Side-chain changes in a nanobody designed against a Bacteroidales anti-sigma factor antagonist

Target, the anti-sigma factor antagonist: MEKYEIHSVGSVLDSNTSGDEQAKIVALIEQGHSVALDLSGCSYVSSAGLRVMLYAFKLAKAKSRDVCLVGVSQEVKDVMHMTGFDKFFRFYQTLDELSQP

Starting binder, a 125-residue nanobody (VHH): QVQLQESGGGLVQAGGSLRLSCTTSGFLSDGDIISWFRQAPGEEREFVGAIDVEDGSTDYADSVEGRFTISRDNAKNTFYLQMNSLKTEDTAVYYCARVNLLGSSSRIWEVYDVWGQGTQVTVSS

Predicted structure:
Amino acid sequence: MEKYEIHSVGSVLDSNTSGDEQAKIVALIEQGHSVALDLSGCSYVSSAGLRVMLYAFKLAKAKSRDVCLVGVSQEVKDVMHMTGFDKFFRFYQTLDELSQP
Amino acid sequence: QVQLQESGGGLVQAGGSLRLSCTTSGFLSDGDIISWFRQAPGEEREFVGAIDVEDGSTDYADSVEGRFTISRDNAKNTFYLQMNSLKTEDTAVYYCARVNLLGSSSRIWEVYDVWGQGTQVTVSS
């Protein structure tokens, strides 16, 4: 079972917020953690946000770790599916699902 | 400056096979992803599959899983889309595109910052 550090994303992940979010997520990965991105409070992801998520995933993968997504809205999932970005990640509905045996 | 160009399209009978090429000019970084899309007339672009430039791992749309394979020839700086067991619904213009992890655009399709011109695949019954 993968053990994840939880990082909650704010209401918008776009070009204005993505630099700060990337720095926080990268710091967790550099410490050797897999990261669960909690998007349950996030209503919007731009292309800049998609890049941050993929960058973090690839950085974690290089360290044999993972980035997963929690609570992603259907609207955001549809955008990720359209671009093919959904193929890179595991999706969970709630944080409780991360602790399932 | 990276440029992409597709080739290898053509007319093929259903059940047949075709290999498309995506030739890169310029420098790709290890962080890049090369993806294939297709677009039939009057339809939106549809994701087909992707390859991670760094480790060669691939992912595919459900509609093509098991029939299409993406590979890379490092010596020729070329990515291939091998299409087997072709169906008439596979008829489309096929594009390759690059994800640039360092871009800052807000528009969703601009996550792919370089696109080829496309190559036509026509599958006849």

The site was mostly helical. The target offered a hydrophobic patch (Leu50, Leu54, Val79, Met82, Phe85, Phe88), the polar groups of Ser47 and Thr83, and positive charge at Arg51, Lys58, Lys61 and Lys87. The binder's CDR3 covered much of the patch, its acidic CDR2 faced target Lys58 and Lys61, and its framework met the target around Thr83 and Lys87. Numbering runs sequentially along each chain and follows no antibody scheme.

Every structure and outcome here was computed, and none was measured in a lab. Each variant was made from, and compared with, the best design at that point, called the baseline.

1. The binder bearing Tyr112 to Asp fell far short of the baseline in the prediction. This CDR3 tyrosine had rested against target Thr83 and Phe85 and hydrogen-bonded to the Thr83 backbone. With aspartate, the binder could not be placed reliably, so there were no new contacts to interpret. Losing the ring and bringing a charge up to a hydrophobic surface were both plausible costs.

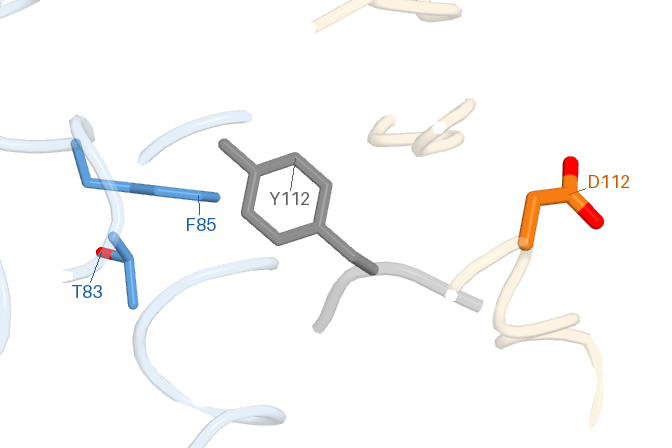
Tyr112 to Asp laid onto the earlier pose, with the old side chain in gray, the new one in orange, and target Thr83 and Phe85 in blue. Dashes in these pictures mark polar contacts in a single prediction; the description keeps to bonds found in a majority of the models.

2. The Ala50 to Gly variant was one to drop, with far worse predicted binding. Ala50, in CDR2, had only grazed target Phe88. Glycine made no consistent contact, and binder Leu101 came off target Tyr55. Those differences seem small for such a penalty, so the methyl group may also have supported the nanobody's own structure.

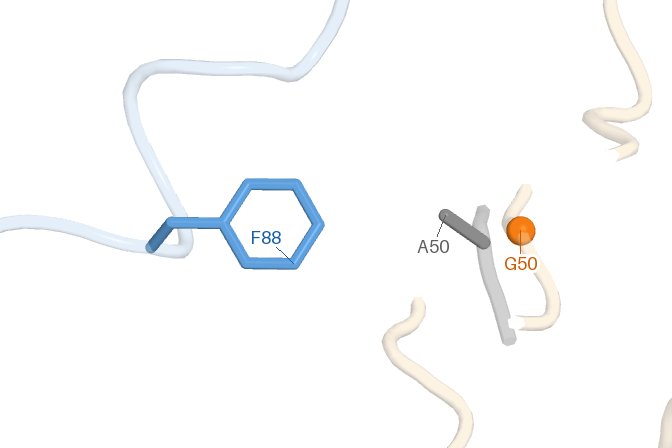
Binder Ala50 to Gly, shown with target Phe88.

3. With Asp55 to Gln, the modelled interface became much weaker. This CDR2 aspartate had formed a salt bridge with target Lys61, whereas neutral glutamine merely brushed target Lys58 and Ala62. Binder Glu54 also lost its salt bridge to Lys58, binder Ser57 its hydrogen bond to Lys61, and binder Asp59 its contact with target Lys87. The charge seemed to hold a wider polar network in place.

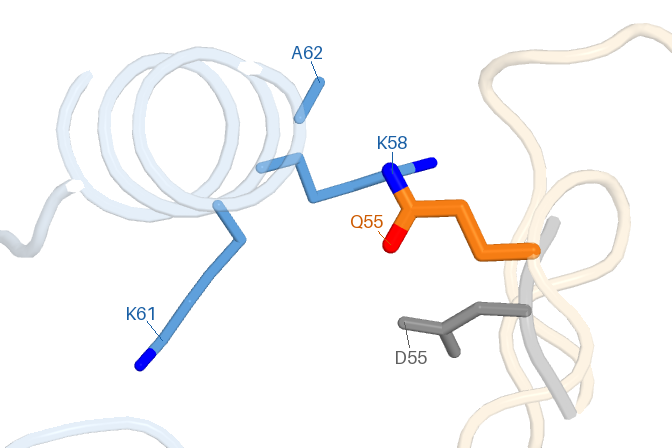
Binder Asp55 to Gln near target Lys58, Lys61 and Ala62.

4. According to the prediction, the Ser105 to Gly variant bound better than the baseline, and the change was carried forward. This CDR3 position kept its backbone hydrogen bond to target Ser47 and gave up the one to target Ala48, while the backbone of binder Ser104 gained a bond to target Arg51. Glycine allows backbone angles that other residues disfavor, which may have let the loop settle more comfortably.

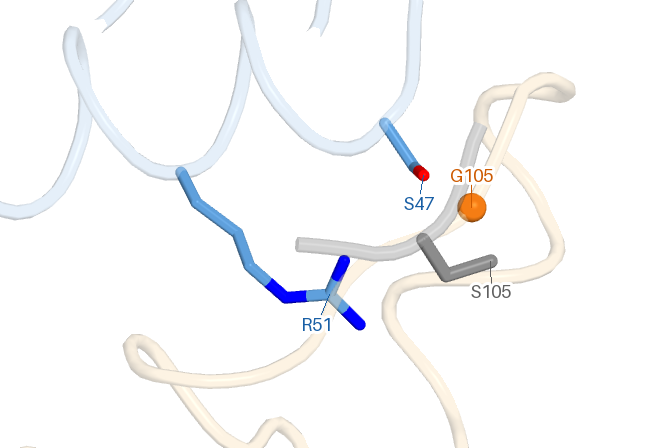
Binder Ser105 to Gly beside target Ser47 and Arg51.

5. Consider Ile108 to Gln, which hurt predicted binding badly. In CDR3, isoleucine had nestled against target Leu50 and Val79. Glutamine kept Val79, touched target Ser46 and hydrogen-bonded to the backbone of target Val45, but left Leu50. Other CDR3 contacts went too, including binder Trp109 against target Thr83. The new hydrogen bond apparently could not repay the cost of putting an amide in a greasy spot.

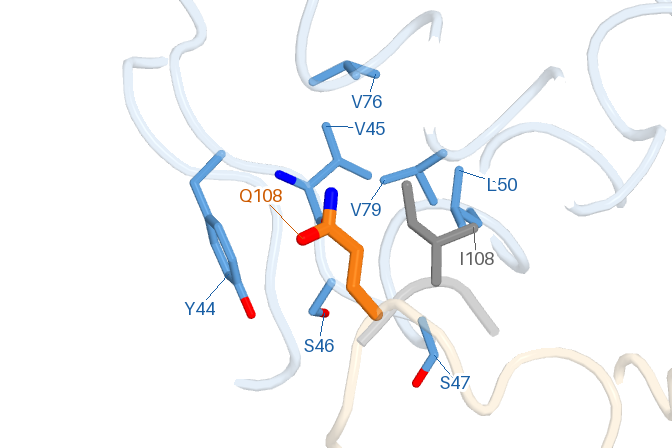
Binder Ile108 to Gln among target residues including Val45, Ser46, Leu50 and Val79.

6. The binder carrying Gly103 to Arg was predicted to perform far below the baseline. The backbone of this CDR3 glycine had hydrogen-bonded to target Arg51, and the variant gave no trustworthy binding arrangement. Crowding, repulsion from Arg51 and a changed loop shape were all possible causes.

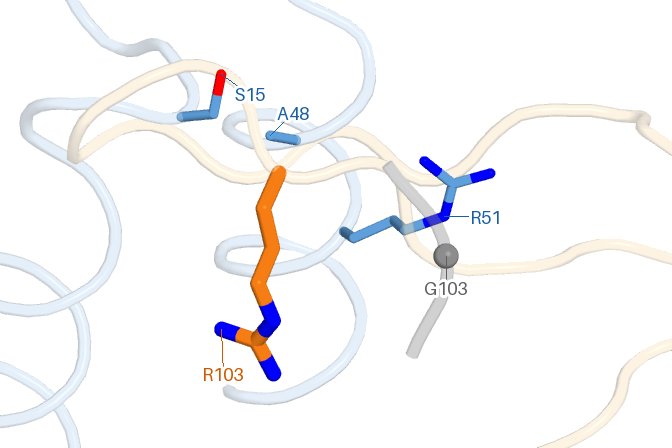
Binder Gly103 to Arg overlaid on the earlier pose, with target Ser15, Ala48 and Arg51.

7. The Gly103 to Ser variant was discarded, as its computed binding was far worse. Serine retained the backbone bond to target Arg51 and even added a side-chain bond to it. However, binder Asn100 lost its own bond to Arg51, and binder Val111 pulled away from target Ser47 and Leu50. Since a small neutral residue and a large charged one both failed, the loop probably depended on glycine's shape or flexibility here.

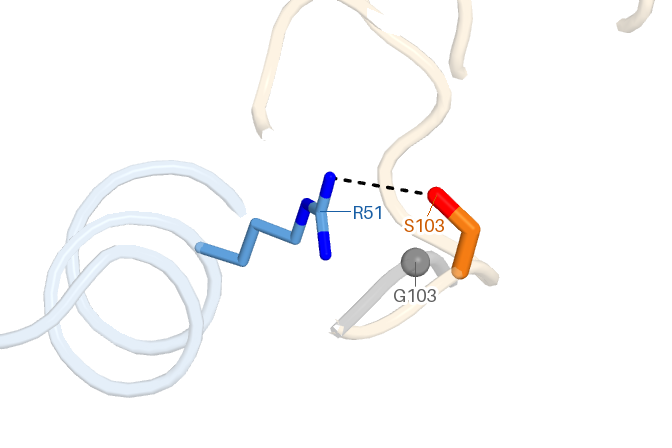
Binder Gly103 to Ser next to target Arg51.

8. Under Tyr112 to Phe, the predicted interface weakened sharply. The ring still lay against target Thr83 and Phe85, but removing the hydroxyl removed the hydrogen bond to the Thr83 backbone. Binder Val111 also lost target Ser47 and Leu50. Together with the aspartate variant, this suggested that the position needed a hydroxyl held in place by a ring.

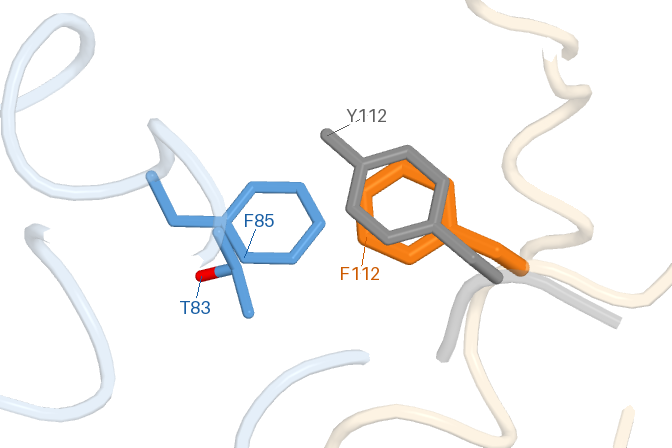
Binder Tyr112 to Phe with target Thr83 and Phe85.

9. As modelled, the Val111 to Leu variant bound about as well as the baseline, so valine stayed. Leucine kept this CDR3 position's contacts with target Ser47, Leu50 and Phe85 and also reached target Arg51. Meanwhile, binder Leu101 lost target Tyr55, and binder Glu110 lost its backbone bond to Arg51. Gains and losses may simply have cancelled.

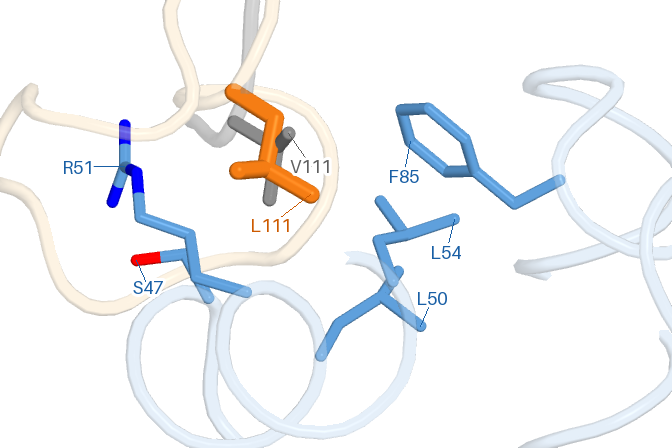
Binder Val111 to Leu amid target Ser47, Leu50, Arg51, Leu54 and Phe85.

10. Now take Gly105 to Leu: it greatly reduced predicted binding. Leucine leaned on target Ala48 and Arg51, but the position's backbone bond to target Ser47 disappeared, as did those from binder Asn100 and Glu110 to Arg51. Glycine had already beaten serine here, so bulk probably kept the CDR3 backbone from its partners.

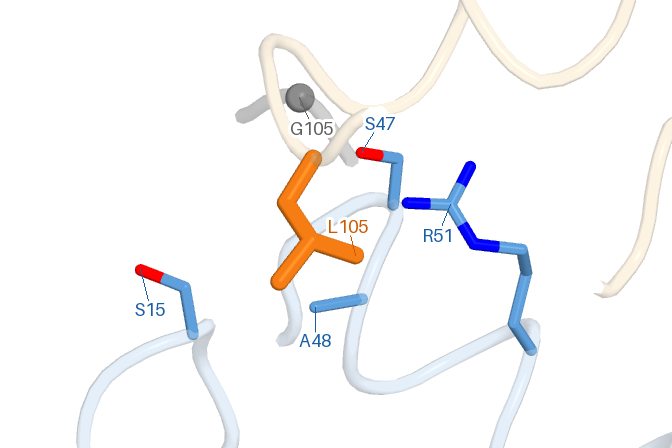
Binder Gly105 to Leu alongside target Ser15, Ser47, Ala48 and Arg51.

11. The binder with Arg107 to Ser underperformed the baseline in the prediction. In the baseline, this CDR3 arginine made only glancing contact with target Ser47. Serine formed a backbone hydrogen bond there, while binder Leu101 lost target Tyr55. That same loss had been tolerated in the Val111 to Leu variant, so the contacts did not really explain the result.

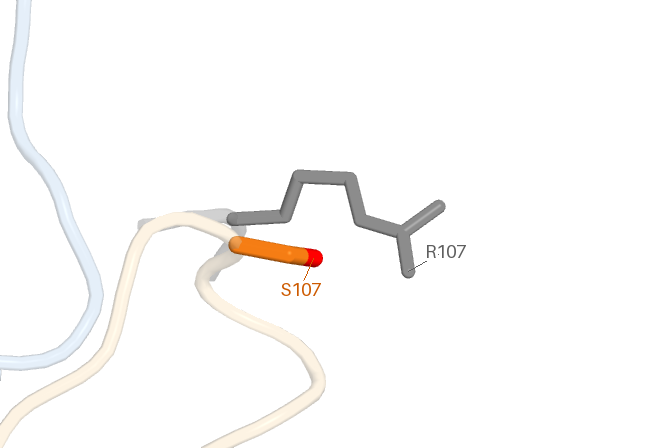
Binder Arg107 to Ser, with no target residue near enough to draw.

12. The Glu110 to Asp variant was a keeper: it was predicted to bind better and became the baseline. Aspartate preserved the negative charge and the backbone hydrogen bond to target Arg51, and binder Ile108 gained contact with target Ser46. The shorter side chain may have helped indirectly, by adjusting how CDR3 sat.

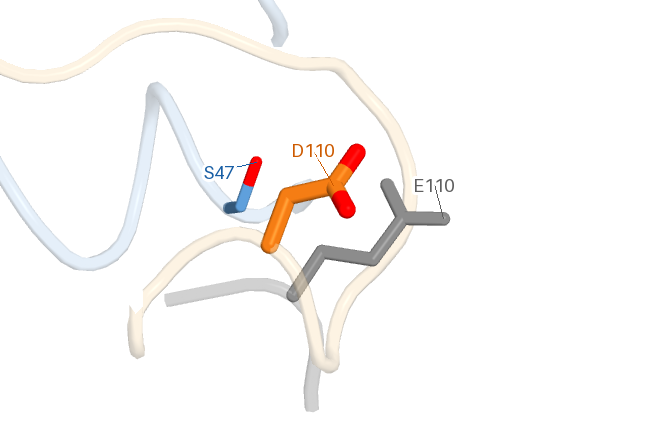
Binder Glu110 to Asp near target Ser47.

13. With Ile33 to Met, the computed interface became neither clearly stronger nor weaker, and isoleucine was retained. Either side chain at this CDR1 position rested on target Phe88, so they appeared to do the same hydrophobic job. Contacts added elsewhere, including a salt bridge from binder Asp52 to target Lys61, brought no evident benefit.

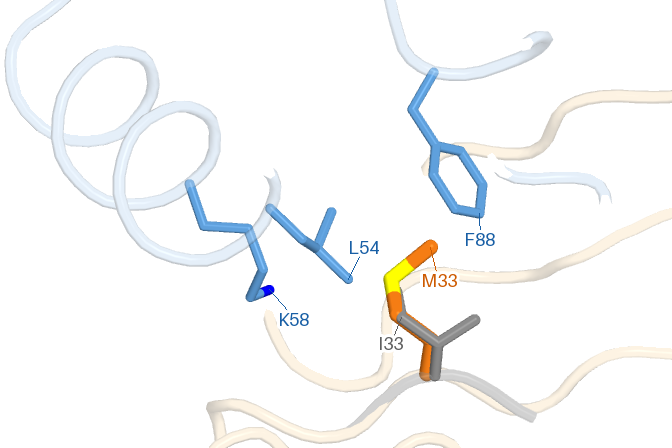
Binder Ile33 to Met with target Leu54, Lys58 and Phe88.

14. The prediction had the Val99 to Leu variant binding worse than the baseline. At this CDR3 position, leucine kept target Phe85 and extended to target Leu54. But binder Tyr112 lost its contact with Phe85, and binder Asp30 lost a backbone bond to target Lys58. The larger side chain may have displaced a more useful neighbor.

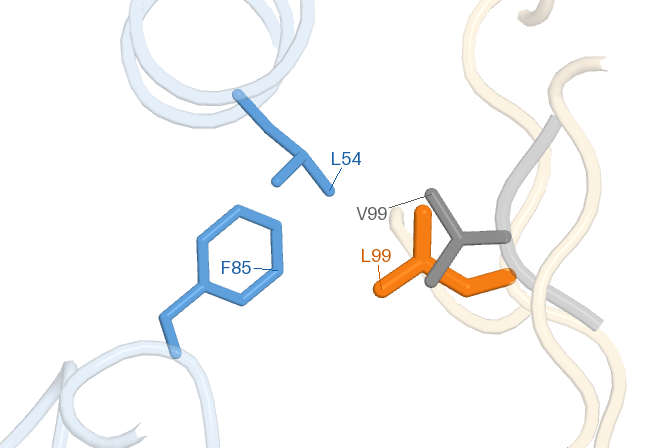
Binder Val99 to Leu beside target Leu54 and Phe85.

15. As for Asn100 to Tyr, it hurt predicted binding. This CDR3 position's backbone bond to target Arg51 survived, and binder Ser106 gained backbone bonds to target Tyr44 and Ser47. On the other hand, binder Leu101 and Ile108 lost target Tyr55 and Ser46, respectively. The ring may have shifted the loop into a poorer overall fit.

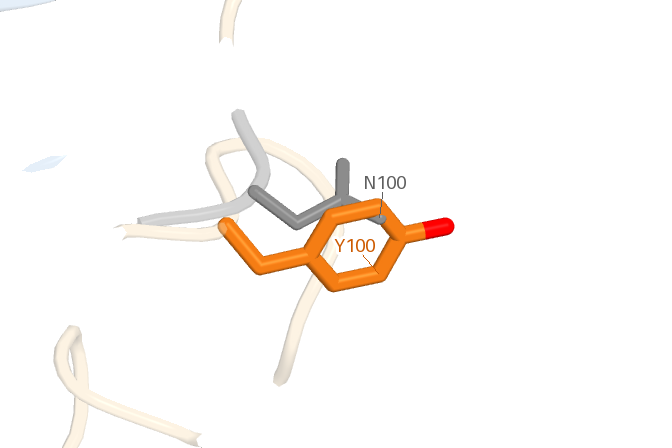
Binder Asn100 to Tyr, with no target residue within drawing range.

16. The binder bearing Gly31 to Leu outperformed the baseline in the prediction, and the change was kept. This CDR1 glycine had scarcely reached target Lys58, whereas leucine lay against target Tyr55, whose ring suits an aliphatic partner. Binder Leu101 also gained contact with target Arg51, binder Ile108 reached target Met82, and binder Asp52 formed a salt bridge with target Lys61. Covering more nonpolar surface while sparing the existing contacts probably explained the gain.

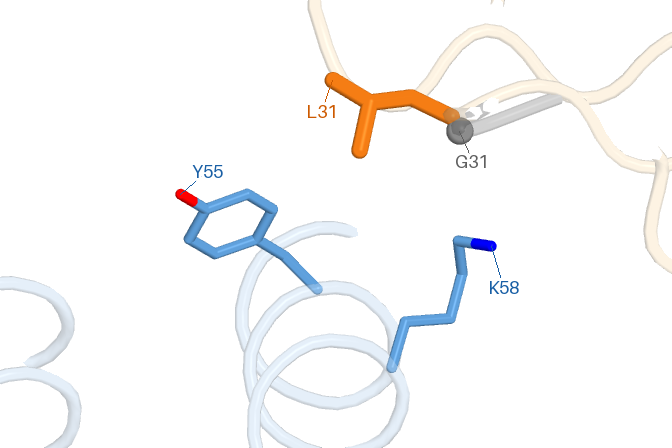
Binder Gly31 to Leu near target Tyr55 and Lys58.

The best design combined Ser105 to Gly, Glu110 to Asp and Gly31 to Leu. It was predicted to bind far better than the starting nanobody, and its interface was modelled with confidence.

Final sequence: QVQLQESGGGLVQAGGSLRLSCTTSGFLSDLDIISWFRQAPGEEREFVGAIDVEDGSTDYADSVEGRFTISRDNAKNTFYLQMNSLKTEDTAVYYCARVNLLGSGSRIWDVYDVWGQGTQVTVSS

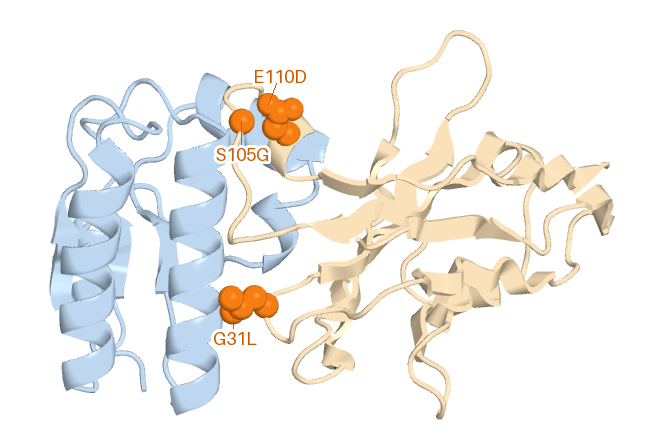
The whole final complex, with the target in pale blue, the binder in pale orange, and side chains that differ from the start as orange spheres.

So what did this target want? The predictions favored a CDR3 whose backbone could hydrogen-bond to target Ser47 and Arg51, with glycine at binder positions 103 and 105 and aspartate over glutamate at 110. They favored hydrophobic binder side chains on the nonpolar surface: Ile108 against target Leu50 and Val79, a compact Val99 against target Phe85, and Leu31 against target Tyr55. They also preferred binder Tyr112, with its hydroxyl on the backbone of target Thr83, and an acidic CDR2, including Asp55, facing target Lys58 and Lys61. Binder positions 33 and 111 each tolerated a similar hydrophobic residue.

In the binder, the predictions disfavored side chains at 103 or 105, a polar residue at 108, extra bulk at 99 or 100, trimming Ala50 or Arg107, and removing the Asp55 charge or the Tyr112 hydroxyl. Several poorer variants gained a contact at the changed residue while losing others nearby, so a change was best judged across the whole interface.